Substitutions in an antibody Fv modelled against a Zoogloea phosphate-binding protein

The target was the phosphate ABC transporter substrate-binding protein from Zoogloea, or possibly one domain of it. Its site consisted of a helical surface, the adjoining loops and nearby strand residues. Nothing was measured in the laboratory: all structures were computed, and each effect was judged from the predicted interface.

Target sequence: MQSSAIRKLIIALACTGACSAAQADVVIVVAANNPVGNMSKDQIAQIFTGKAVAFPDGRKAVPIEQGPTSPTRSEFHVKVTGKDAAQLKAYWSKVIFSGAGQPPREVGSADEMRKAVSSDANAIGYLEKSQIDSSLKVILTP

Starting Fv: VH: DVQLKQSGSSLVQPSQSLSVTCTVSGFSLTDDFIHWVRQSPGKGLEWLGVIFPDGETEYNAAFISRLSITKDNSKSQVFFKMNSLQARDTAIYYCARITFGESYIIMMDYWGQGTSVTVSS VL: DIQVTQTPSSLSASLGGKVTITCKTSQDANKYLAWYQHKPGKGPRLLIHYASKLAPGIPSRFSGSGSGRDYSFSISNLEPEDIATYYCLQYYKYATFGGGTKLEIK

The predicted pose of the binder on its target:
Amino acid sequence: MQSSAIRKLIIALACTGACSAAQADVVIVVAANNPVGNMSKDQIAQIFTGKAVAFPDGRKAVPIEQGPTSPTRSEFHVKVTGKDAAQLKAYWSKVIFSGAGQPPREVGSADEMRKAVSSDANAIGYLEKSQIDSSLKVILTP
Amino acid sequence: DVQLKQSGSSLVQPSQSLSVTCTVSGFSLTDDFIHWVRQSPGKGLEWLGVIFPDGETEYNAAFISRLSITKDNSKSQVFFKMNSLQARDTAIYYCARITFGESYIIMMDYWGQGTSVTVSS
Amino acid sequence: DIQVTQTPSSLSASLGGKVTITCKTSQDANKYLAWYQHKPGKGPRLLIHYASKLAPGIPSRFSGSGSGRDYSFSISNLEPEDIATYYCLQYYKYATFGGGTKLEIK
Repeated sequence: MQSSAIRKLIIALACTGACSAAQADVVIVVAANNPVGNMSKDQIAQIFTGKAVAFPDGRKAVPIEQGPTSPTRSEFHVKVTGKDAAQLKAYWSKVIFSGAGQPPREVGSADEMRKAVSSDANAIGYLEKSQIDSSLKVILTP
Repeated sequence: DVQLKQSGSSLVQPSQSLSVTCTVSGFSLTDDFIHWVRQSPGKGLEWLGVIFPDGETEYNAAFISRLSITKDNSKSQVFFKMNSLQARDTAIYYCARITFGESYIIMMDYWGQGTSVTVSS
Repeated sequence: DIQVTQTPSSLSASLGGKVTITCKTSQDANKYLAWYQHKPGKGPRLLIHYASKLAPGIPSRFSGSGSGRDYSFSISNLEPEDIATYYCLQYYKYATFGGGTKLEIK
């Protein structure tokens, strides 16, 4: 086994593969009966940071968050809000402490996310693409 | 280990300023809030103000005209200055890390050892 | 600013007994209310956060409850180490301590 060139390629591929596999395929979802169409990354980010409280059509938007250990949550926030876990904690801590809002409700599993989003026409959430079903509609693949 | 170590003066004449430095270790000032709280014989605990990770500050309205909190992230230091001290400002002054944990509920708090300040009459 | 009214200002109770302290806030604190113990010569000690959650290492004989503007804190099975002053803290809109409750055990 050639040690230097093969090890460099394996390390580079493993790092790329691990990073991609951990963060691949997040999609932003609403209930299938939600009339909203596709939304921009910035519009979704404003809802998930509490800066917007409505969909573009004026209906109330209710963001649903995954738990803090979810790799899908990390991928969503890096791609959509631009925040890592520490930055997200600092952001919401300041919003709460300033009395300017409260963070989104959290759910504990992909099944809970599907149920929370599909049962509320005003909810917006996120899942891995493989975790959606016909009860949900994808409004962005970031 | 998280630690907050305080310095600064302990005896102040009326109308002079108090300066306290809080040096932190075990965490980054870019991640967590630093609050200032005092304990006085007459009023118990009072929140004085906070400096956020982004460097913005908020102060208790009763102190805003004479209070300044700043920091140096690279030195892990927070600087507390209060002007125009009077006898009623005699207290123990604390810096504290009070942060929201996972799911935005306070998980831990850590306090400096306190700086005893006496304002002579 | 959210004002906080803590009652009573002092309590006297027997070992093994139960005490309850209340805090009322001038605005909805949304359960962002904590309870601290303070003893002379020591820094404040967090007991309860988010209205009802025990801080790490705190015995379950300490409890908290409430929502909106009305919060309460109880100590059951009082022990000599519980002699202290207790403070609530609202932390939804900046921070405000209650006036404190001095607990004596007779």

The prefixes H: and L: mark the binder's heavy and light chains, and residues without a prefix belong to the target. Numbering is sequential along each chain and follows no antibody scheme.

In the starting model, both chains surrounded F97. Acidic heavy-chain residues paired with K89 and K94, CDR-H3 reached toward R73 and E106, and the light chain met the loop bearing G99 and Q102. Each candidate was made from the best design so far, called the template, and compared with it.

(1) The candidate carrying H:D32E, H:F33N, H:E56W and H:Y104M came out behind in the prediction. In CDR-H3, H:Y104 had hydrogen-bonded to R73 and packed against K89, W92, I96 and P103, whereas methionine found no lasting contact. In CDR-H1, H:E32 kept the salt bridge to K89, but H:N33 only grazed S93, where the phenyl ring had covered S93, K94 and F97. In CDR-H2, H:W56 replaced a salt bridge to K94 with packing. Any of these losses could have contributed, and the starting design remained the template.

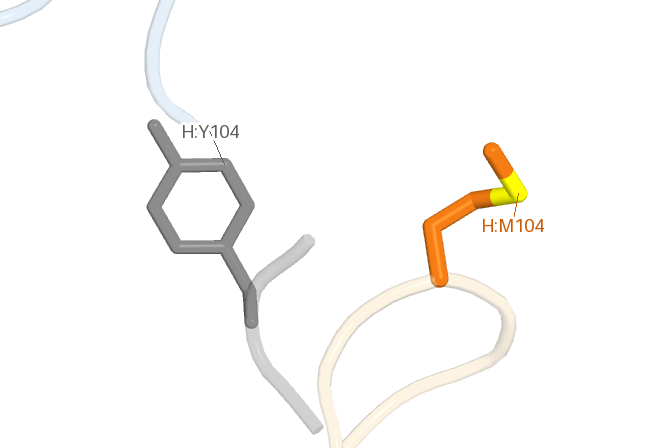
H:Y104M, with the old binder laid onto the new pose, the old side chain gray and the new one orange; target residues, blue in the close-ups, are too distant to be drawn here. Only one of the repeated predictions is pictured each time, with dashes for its possible hydrogen bonds; some don't hold up in repeat predictions, and the text doesn't count them.

(2) H:F33W with H:Y104A left the prediction about level. Tryptophan preserved the packing on S93, K94 and F97. Alanine gave up the tyrosine's contacts and touched P68 instead, while H:D32 lost its salt bridge and H:F100 gained a backbone hydrogen bond to S93 and contact with F97. The rearrangement may have offset the missing tyrosine, though the contacts did not fully explain the tie. Neither substitution was kept.

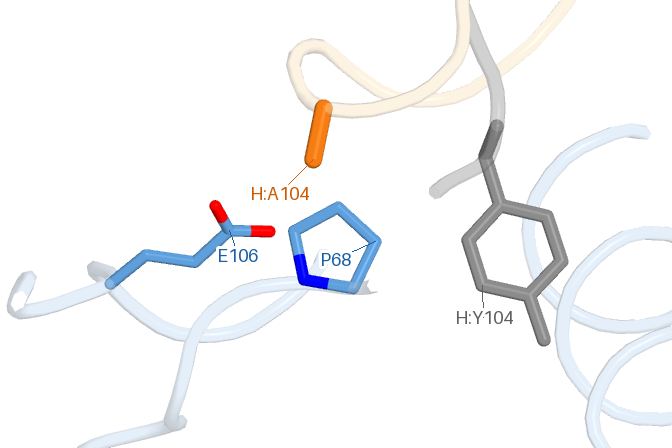
H:Y104A beside P68 and E106, with the old binder laid onto the new pose.

(3) With H:Y104D and L:Y92D, the Fv was less likely to bind, by the model. H:D104 lost the tyrosine's contacts and lay near the like-charged E106, as H:E102 now did too. In CDR-L3, L:Y92 had packed on I96 and G99 and shared a backbone hydrogen bond with G99, but aspartate barely reached this region. Charge repulsion and lost packing were both plausible causes. The template was unchanged.

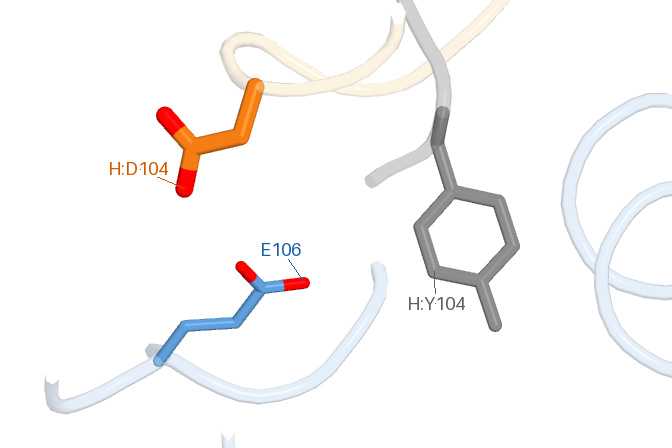
H:Y104D near E106, with the old binder laid onto the new pose.

(4) The single substitution H:H35Y in CDR-H1 made no clear difference to the prediction. Tyrosine packed on F97 as histidine had, although H:F33 lost contact with K94 and F97, and H:F100 with I96. The position apparently had room for a larger ring without profiting from it, and histidine was retained.

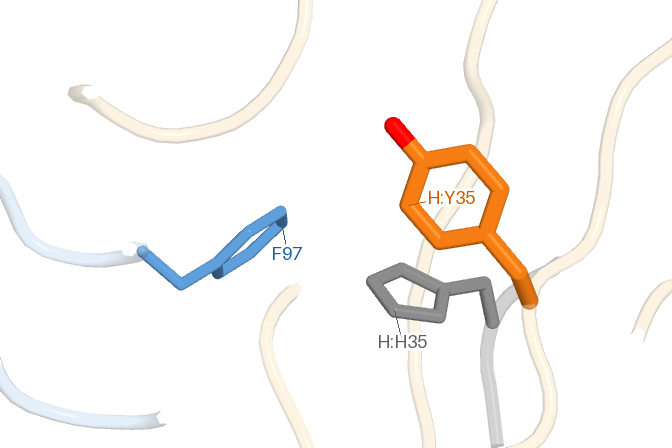
H:H35Y next to F97.

(5) H:P53S and L:Y94G together came out ahead in the prediction. Position H:53, in CDR-H2, only brushed A90 with either residue. In CDR-L3, glycine gave up the tyrosine's packing on F97 and S98 but preserved the backbone hydrogen bond to F97. A few heavy-chain contacts also disappeared, so the contacts did not account for the gain. Both substitutions could have let their loops settle more easily, but neither was tested alone. This candidate became the template.

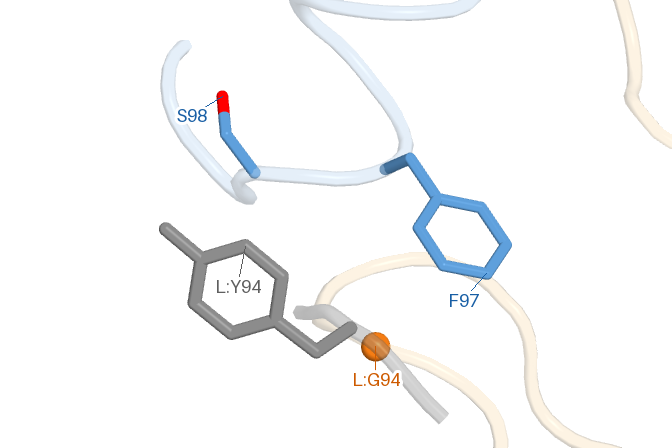
L:Y94G beside F97 and S98.

(6) The model placed the candidate with H:E102L and L:G94I about even with the template. In CDR-H3, the glutamate had barely touched E106, whereas leucine packed on P68 and made a backbone hydrogen bond to R73. H:S103 also regained a hydrogen bond to E106. L:I94 made the same backbone bond to F97 as glycine. The added contacts brought no net benefit, and the pair was not carried forward.

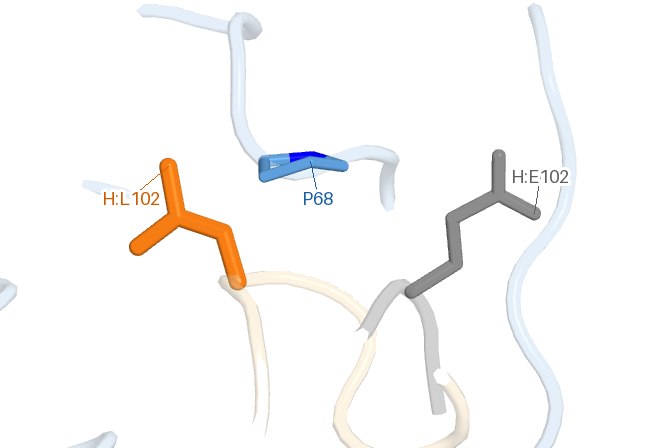
H:E102L against P68, with the old binder laid onto the new pose.

(7) Combining H:F33H, H:D54T, H:Y104F and L:Y32N made binding less likely, by the model. Lacking the hydroxyl, H:F104 made no hydrogen bond to R73 and shifted from the patch around W92 and P103 to R105 and E106. H:T54 in CDR-H2 could not maintain the salt bridge to K94, and L:N32 in CDR-L1 scarcely reached I96 and Q102, on which the tyrosine had packed. H:H33 hydrogen-bonded to the A90 backbone but lost S93. The losses on both chains probably outweighed that new bond, and the template stood.

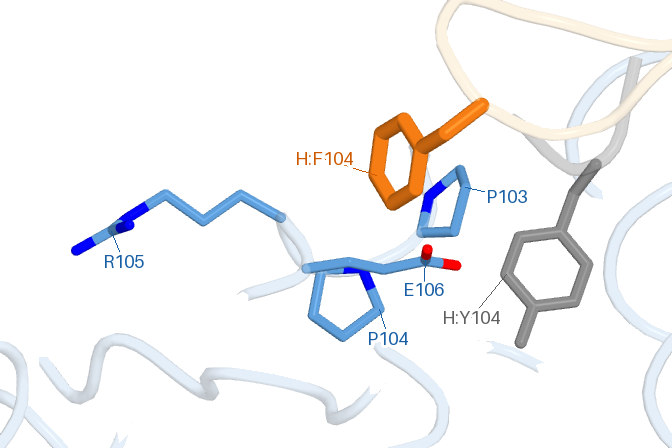
H:Y104F with P103, P104, R105 and E106, the old binder laid onto the new pose.

(8) The pair H:F52W and H:F100M moved ahead of the template in the prediction. In CDR-H2, tryptophan kept the phenylalanine's packing on K94 and F97 and extended it to S93. In CDR-H3, methionine packed on S93 and I96 rather than K89 and S93. H:F33 picked up K89, while H:V50 lost F97. A broader ring and a flexible nonpolar chain may have fitted the helix more closely, although their contributions could not be separated. Both entered the template.

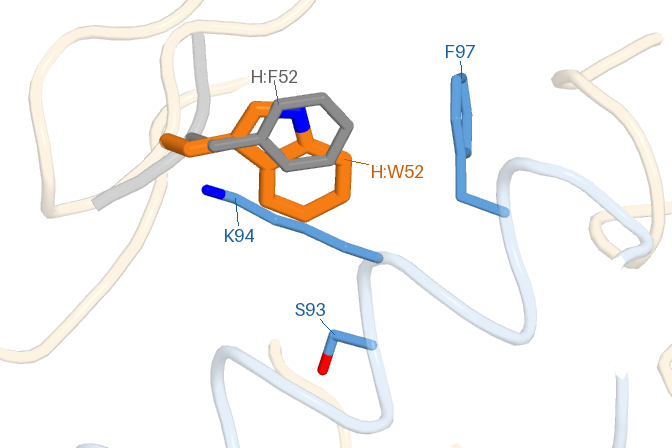
H:F52W against S93, K94 and F97.

(9) L:Y91L, alone in CDR-L3, made the Fv more likely to bind, by the model. Both tyrosine and leucine barely touched I96 and F97, so the effect appeared indirect. H:M100 gained packing on W92, H:S103 a backbone hydrogen bond to E106, and H:Y104 a hydrogen bond to E65, while L:Y32 lost Q102 and L:Y92 lost I96. The smaller side chain may have allowed the neighbouring CDR-H3 to seat better. The substitution was carried forward.

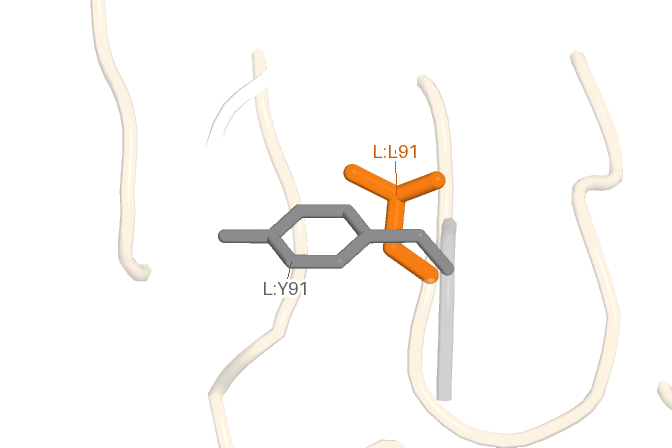
L:Y91L, with no target residue near enough to be drawn.

(10) A candidate with H:I98L, L:A29V, L:Y92F and L:K93G came out ahead in the prediction. Positions H:98 in CDR-H3 and L:29 in CDR-L1 had no persistent target contact before or after. L:F92 lost the tyrosine's hydrogen bonds to G99, but its packing widened from G99 and Q102 to include I96 and G101. L:G93 traded the lysine's contact with G99 for a backbone hydrogen bond to F97, and L:L91 now packed on F97. A closer fit of CDR-L3 was a plausible explanation, since glycines in the target loop leave a surface that a flat ring can approach. All four substitutions joined the template, with no individual credit established.

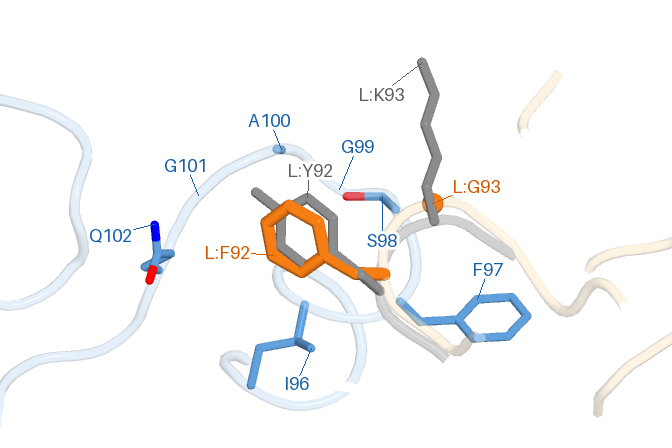
L:Y92F and L:K93G along the target segment from I96 to Q102.

(11) Introducing H:H35E and L:G94P produced a near tie in the prediction. Glutamate still packed on F97. Proline, which has no backbone NH, lost the hydrogen bond to F97 and packed on S98, while L:G93 gained a backbone bond to I96. One backbone interaction may have compensated for the other. The template was retained.

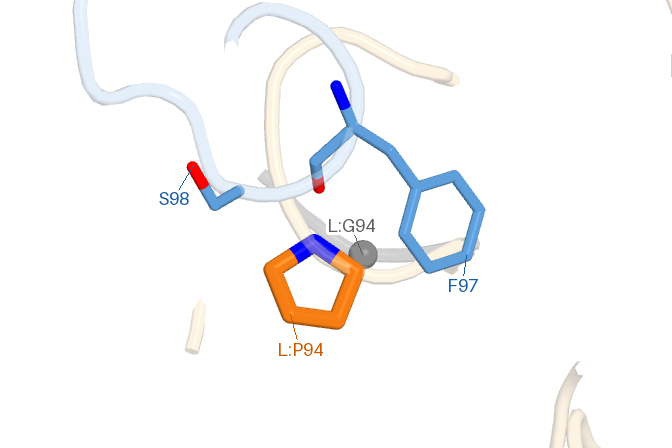
L:G94P beside F97 and S98.

(12) H:D31T, H:F33V, H:I106A and L:G94L together fell far behind in the prediction. In CDR-H1, H:T31 lost the backbone hydrogen bond to K89, and H:V33 lost the ring's packing on K89, A90 and S93. In CDR-H3, H:A106 no longer reached S93 or I96, and the hydrogen bonds from H:T99 to K89 and H:Y104 to E65 also disappeared. L:L94 kept the backbone bond to F97 and added packing there. The large decline therefore probably arose from the heavy chain's reduced coverage of the helix. None of these substitutions was kept.

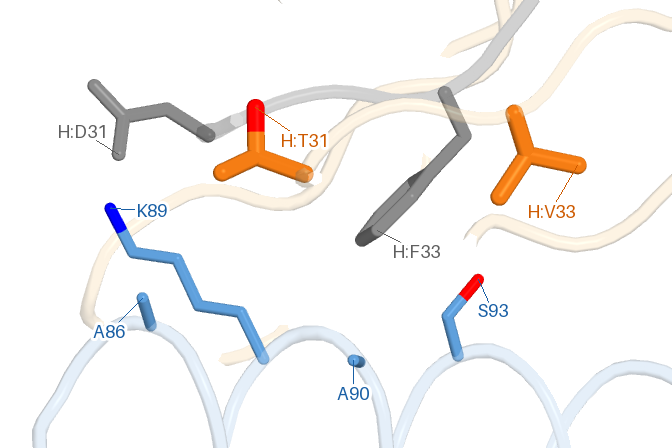
H:F33V and H:D31T with A86, K89, A90 and S93.

(13) The model rated the Fv with H:W52L and H:Y104E less likely to bind. Leucine retained only K94 from the tryptophan's contacts with S93, K94 and F97, and H:D54 lost its salt bridge. H:E104 formed a salt bridge with R73 but gave up E65, W92 and P104 and sat close to the like-charged E106. An acid seemed poorly suited to a patch where the arginine had acidic neighbours, though the loss of tryptophan could also have been responsible. The template stayed in place.

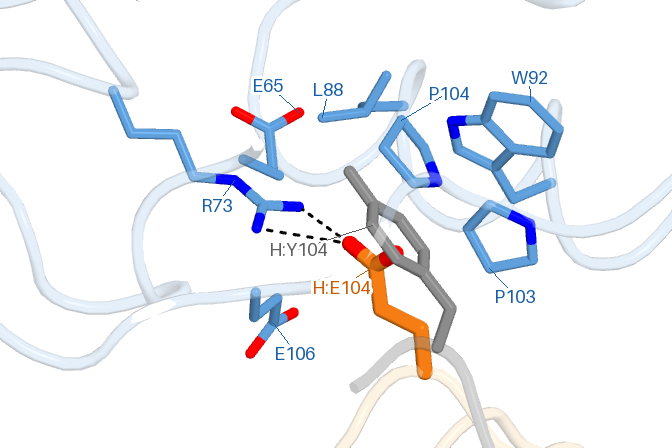
H:Y104E among E65, R73, W92, P103, P104 and E106.

(14) The set H:D32Y, H:M100I, H:I106P and L:N30Y came out behind in the prediction. H:Y32 lost the salt bridge to K89 and found no replacement. The branched H:I100 touched only K89, where methionine had also reached W92 and S93, and H:P106 lost S93 and barely met I96. In CDR-L1, L:Y30 packed on Q102 without the asparagine's hydrogen bond. Each substitution removed an interaction, so the decline could not be assigned to one, and all were discarded.

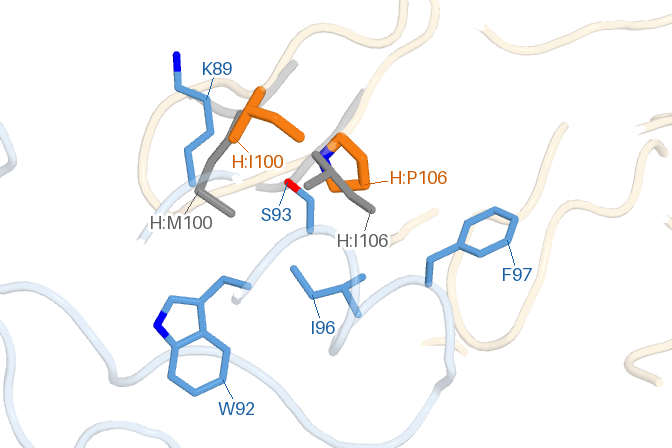
H:M100I and H:I106P with K89, W92, S93, I96 and F97.

(15) Binding became less likely, by the model, with H:S53P and L:F92L. The restored proline grazed A90 just as serine had. Leucine kept I96 but lost the ring's packing on G99, G101 and Q102, although L:G93 gained a backbone bond to I96. Reduced coverage of the target loop was the more visible cause, but an effect of proline on CDR-H2 could not be excluded. The template did not change.

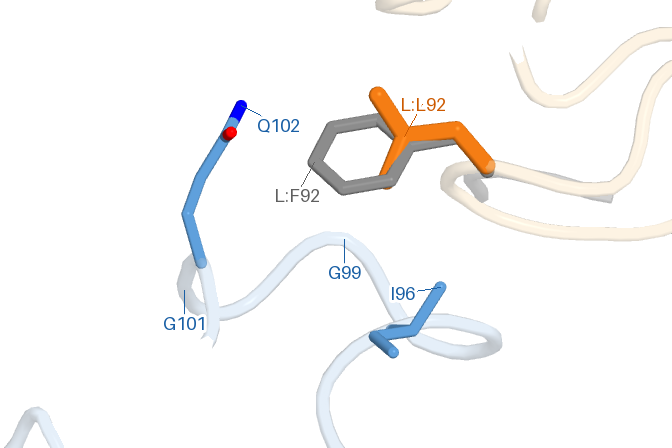
L:F92L with I96, G99, G101 and Q102.

(16) The candidate bearing H:W52Y and H:Y104T trailed the template in the prediction. H:Y52, although aromatic, packed only on K94 and missed S93 and F97. H:T104 touched only P103 and made neither of the tyrosine's hydrogen bonds to E65 and R73, suggesting that a hydroxyl on a short side chain could not span this patch. Neither substitution was adopted.

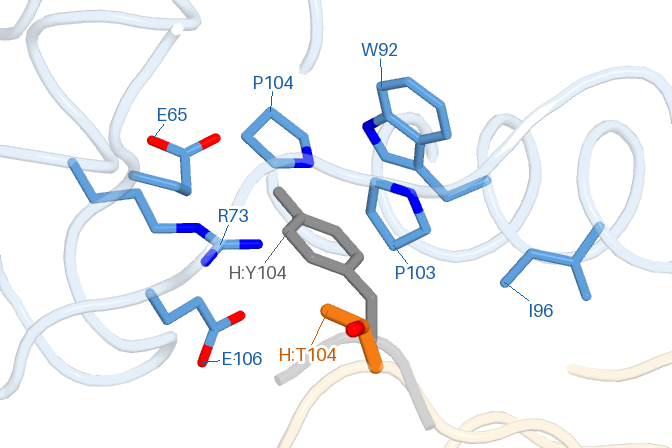
H:Y104T with E65, R73, W92, P103 and P104.

(17) L:G94D alone left the predicted likelihood of binding essentially unchanged. Aspartate made the same backbone hydrogen bond to F97 as glycine, consistent with a position that engaged the target mainly through its main chain. Glycine was retained.

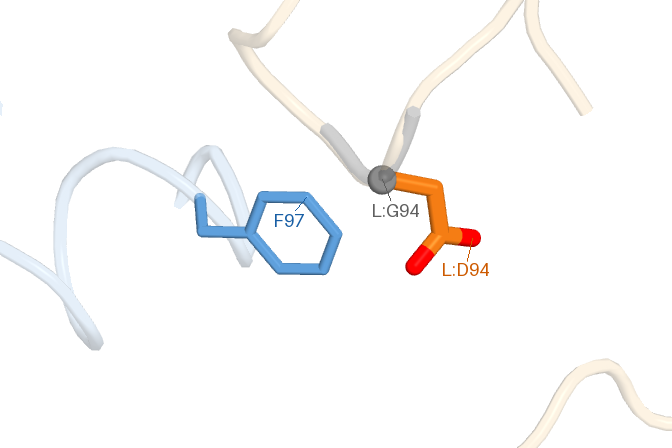
L:G94D next to F97.

The best design overall was candidate 10, which came out far ahead of the start and had a confidently predicted interface. It carried H:F52W, H:P53S, H:I98L, H:F100M, L:A29V, L:Y91L, L:Y92F, L:K93G and L:Y94G.

Final Fv: VH: DVQLKQSGSSLVQPSQSLSVTCTVSGFSLTDDFIHWVRQSPGKGLEWLGVIWSDGETEYNAAFISRLSITKDNSKSQVFFKMNSLQARDTAIYYCARLTMGESYIIMMDYWGQGTSVTVSS VL: DIQVTQTPSSLSASLGGKVTITCKTSQDVNKYLAWYQHKPGKGPRLLIHYASKLAPGIPSRFSGSGSGRDYSFSISNLEPEDIATYYCLQLFGGATFGGGTKLEIK

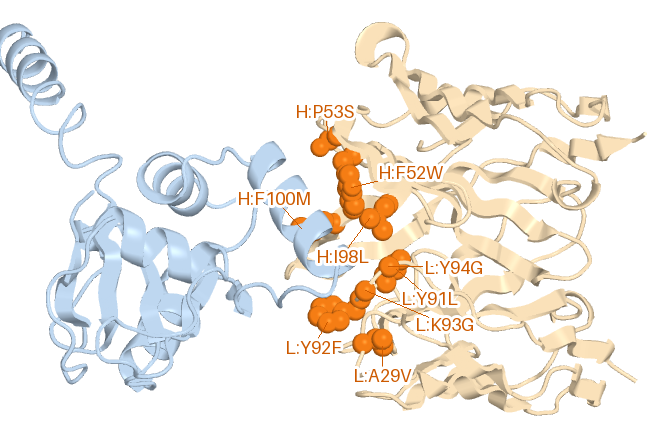
The whole final complex, with the target pale blue, the binder pale orange and the side chains that differ from the start as orange spheres.

The predictions favored a binder that enclosed F97 and covered the adjacent helix with large, mostly nonpolar side chains: an aromatic ring at H:33, tryptophan at H:52, methionine at H:100 and isoleucine at H:106. Acids at H:32, H:54 and H:56 complemented K89 and K94. Tyrosine suited H:104, where its ring packed on W92 and P103 and it hydrogen-bonded to E65 and R73. Every candidate replacing it fell behind, except the one pairing alanine with H:F33W.

On the light chain, the predictions favored leucine over tyrosine at L:91, the only gain isolated to one substitution. They also favored designs with phenylalanine at L:92 against the G99–Q102 loop and glycines at L:93 and L:94, whose backbones bonded to F97. Positions L:94 and H:35 tolerated varied side chains. The changes to avoid, as inferred from candidates with several substitutions, were shrinking the side chains that covered the helix, removing the acids facing its lysines, losing the ring at L:92 and placing an acid at H:104 near E106.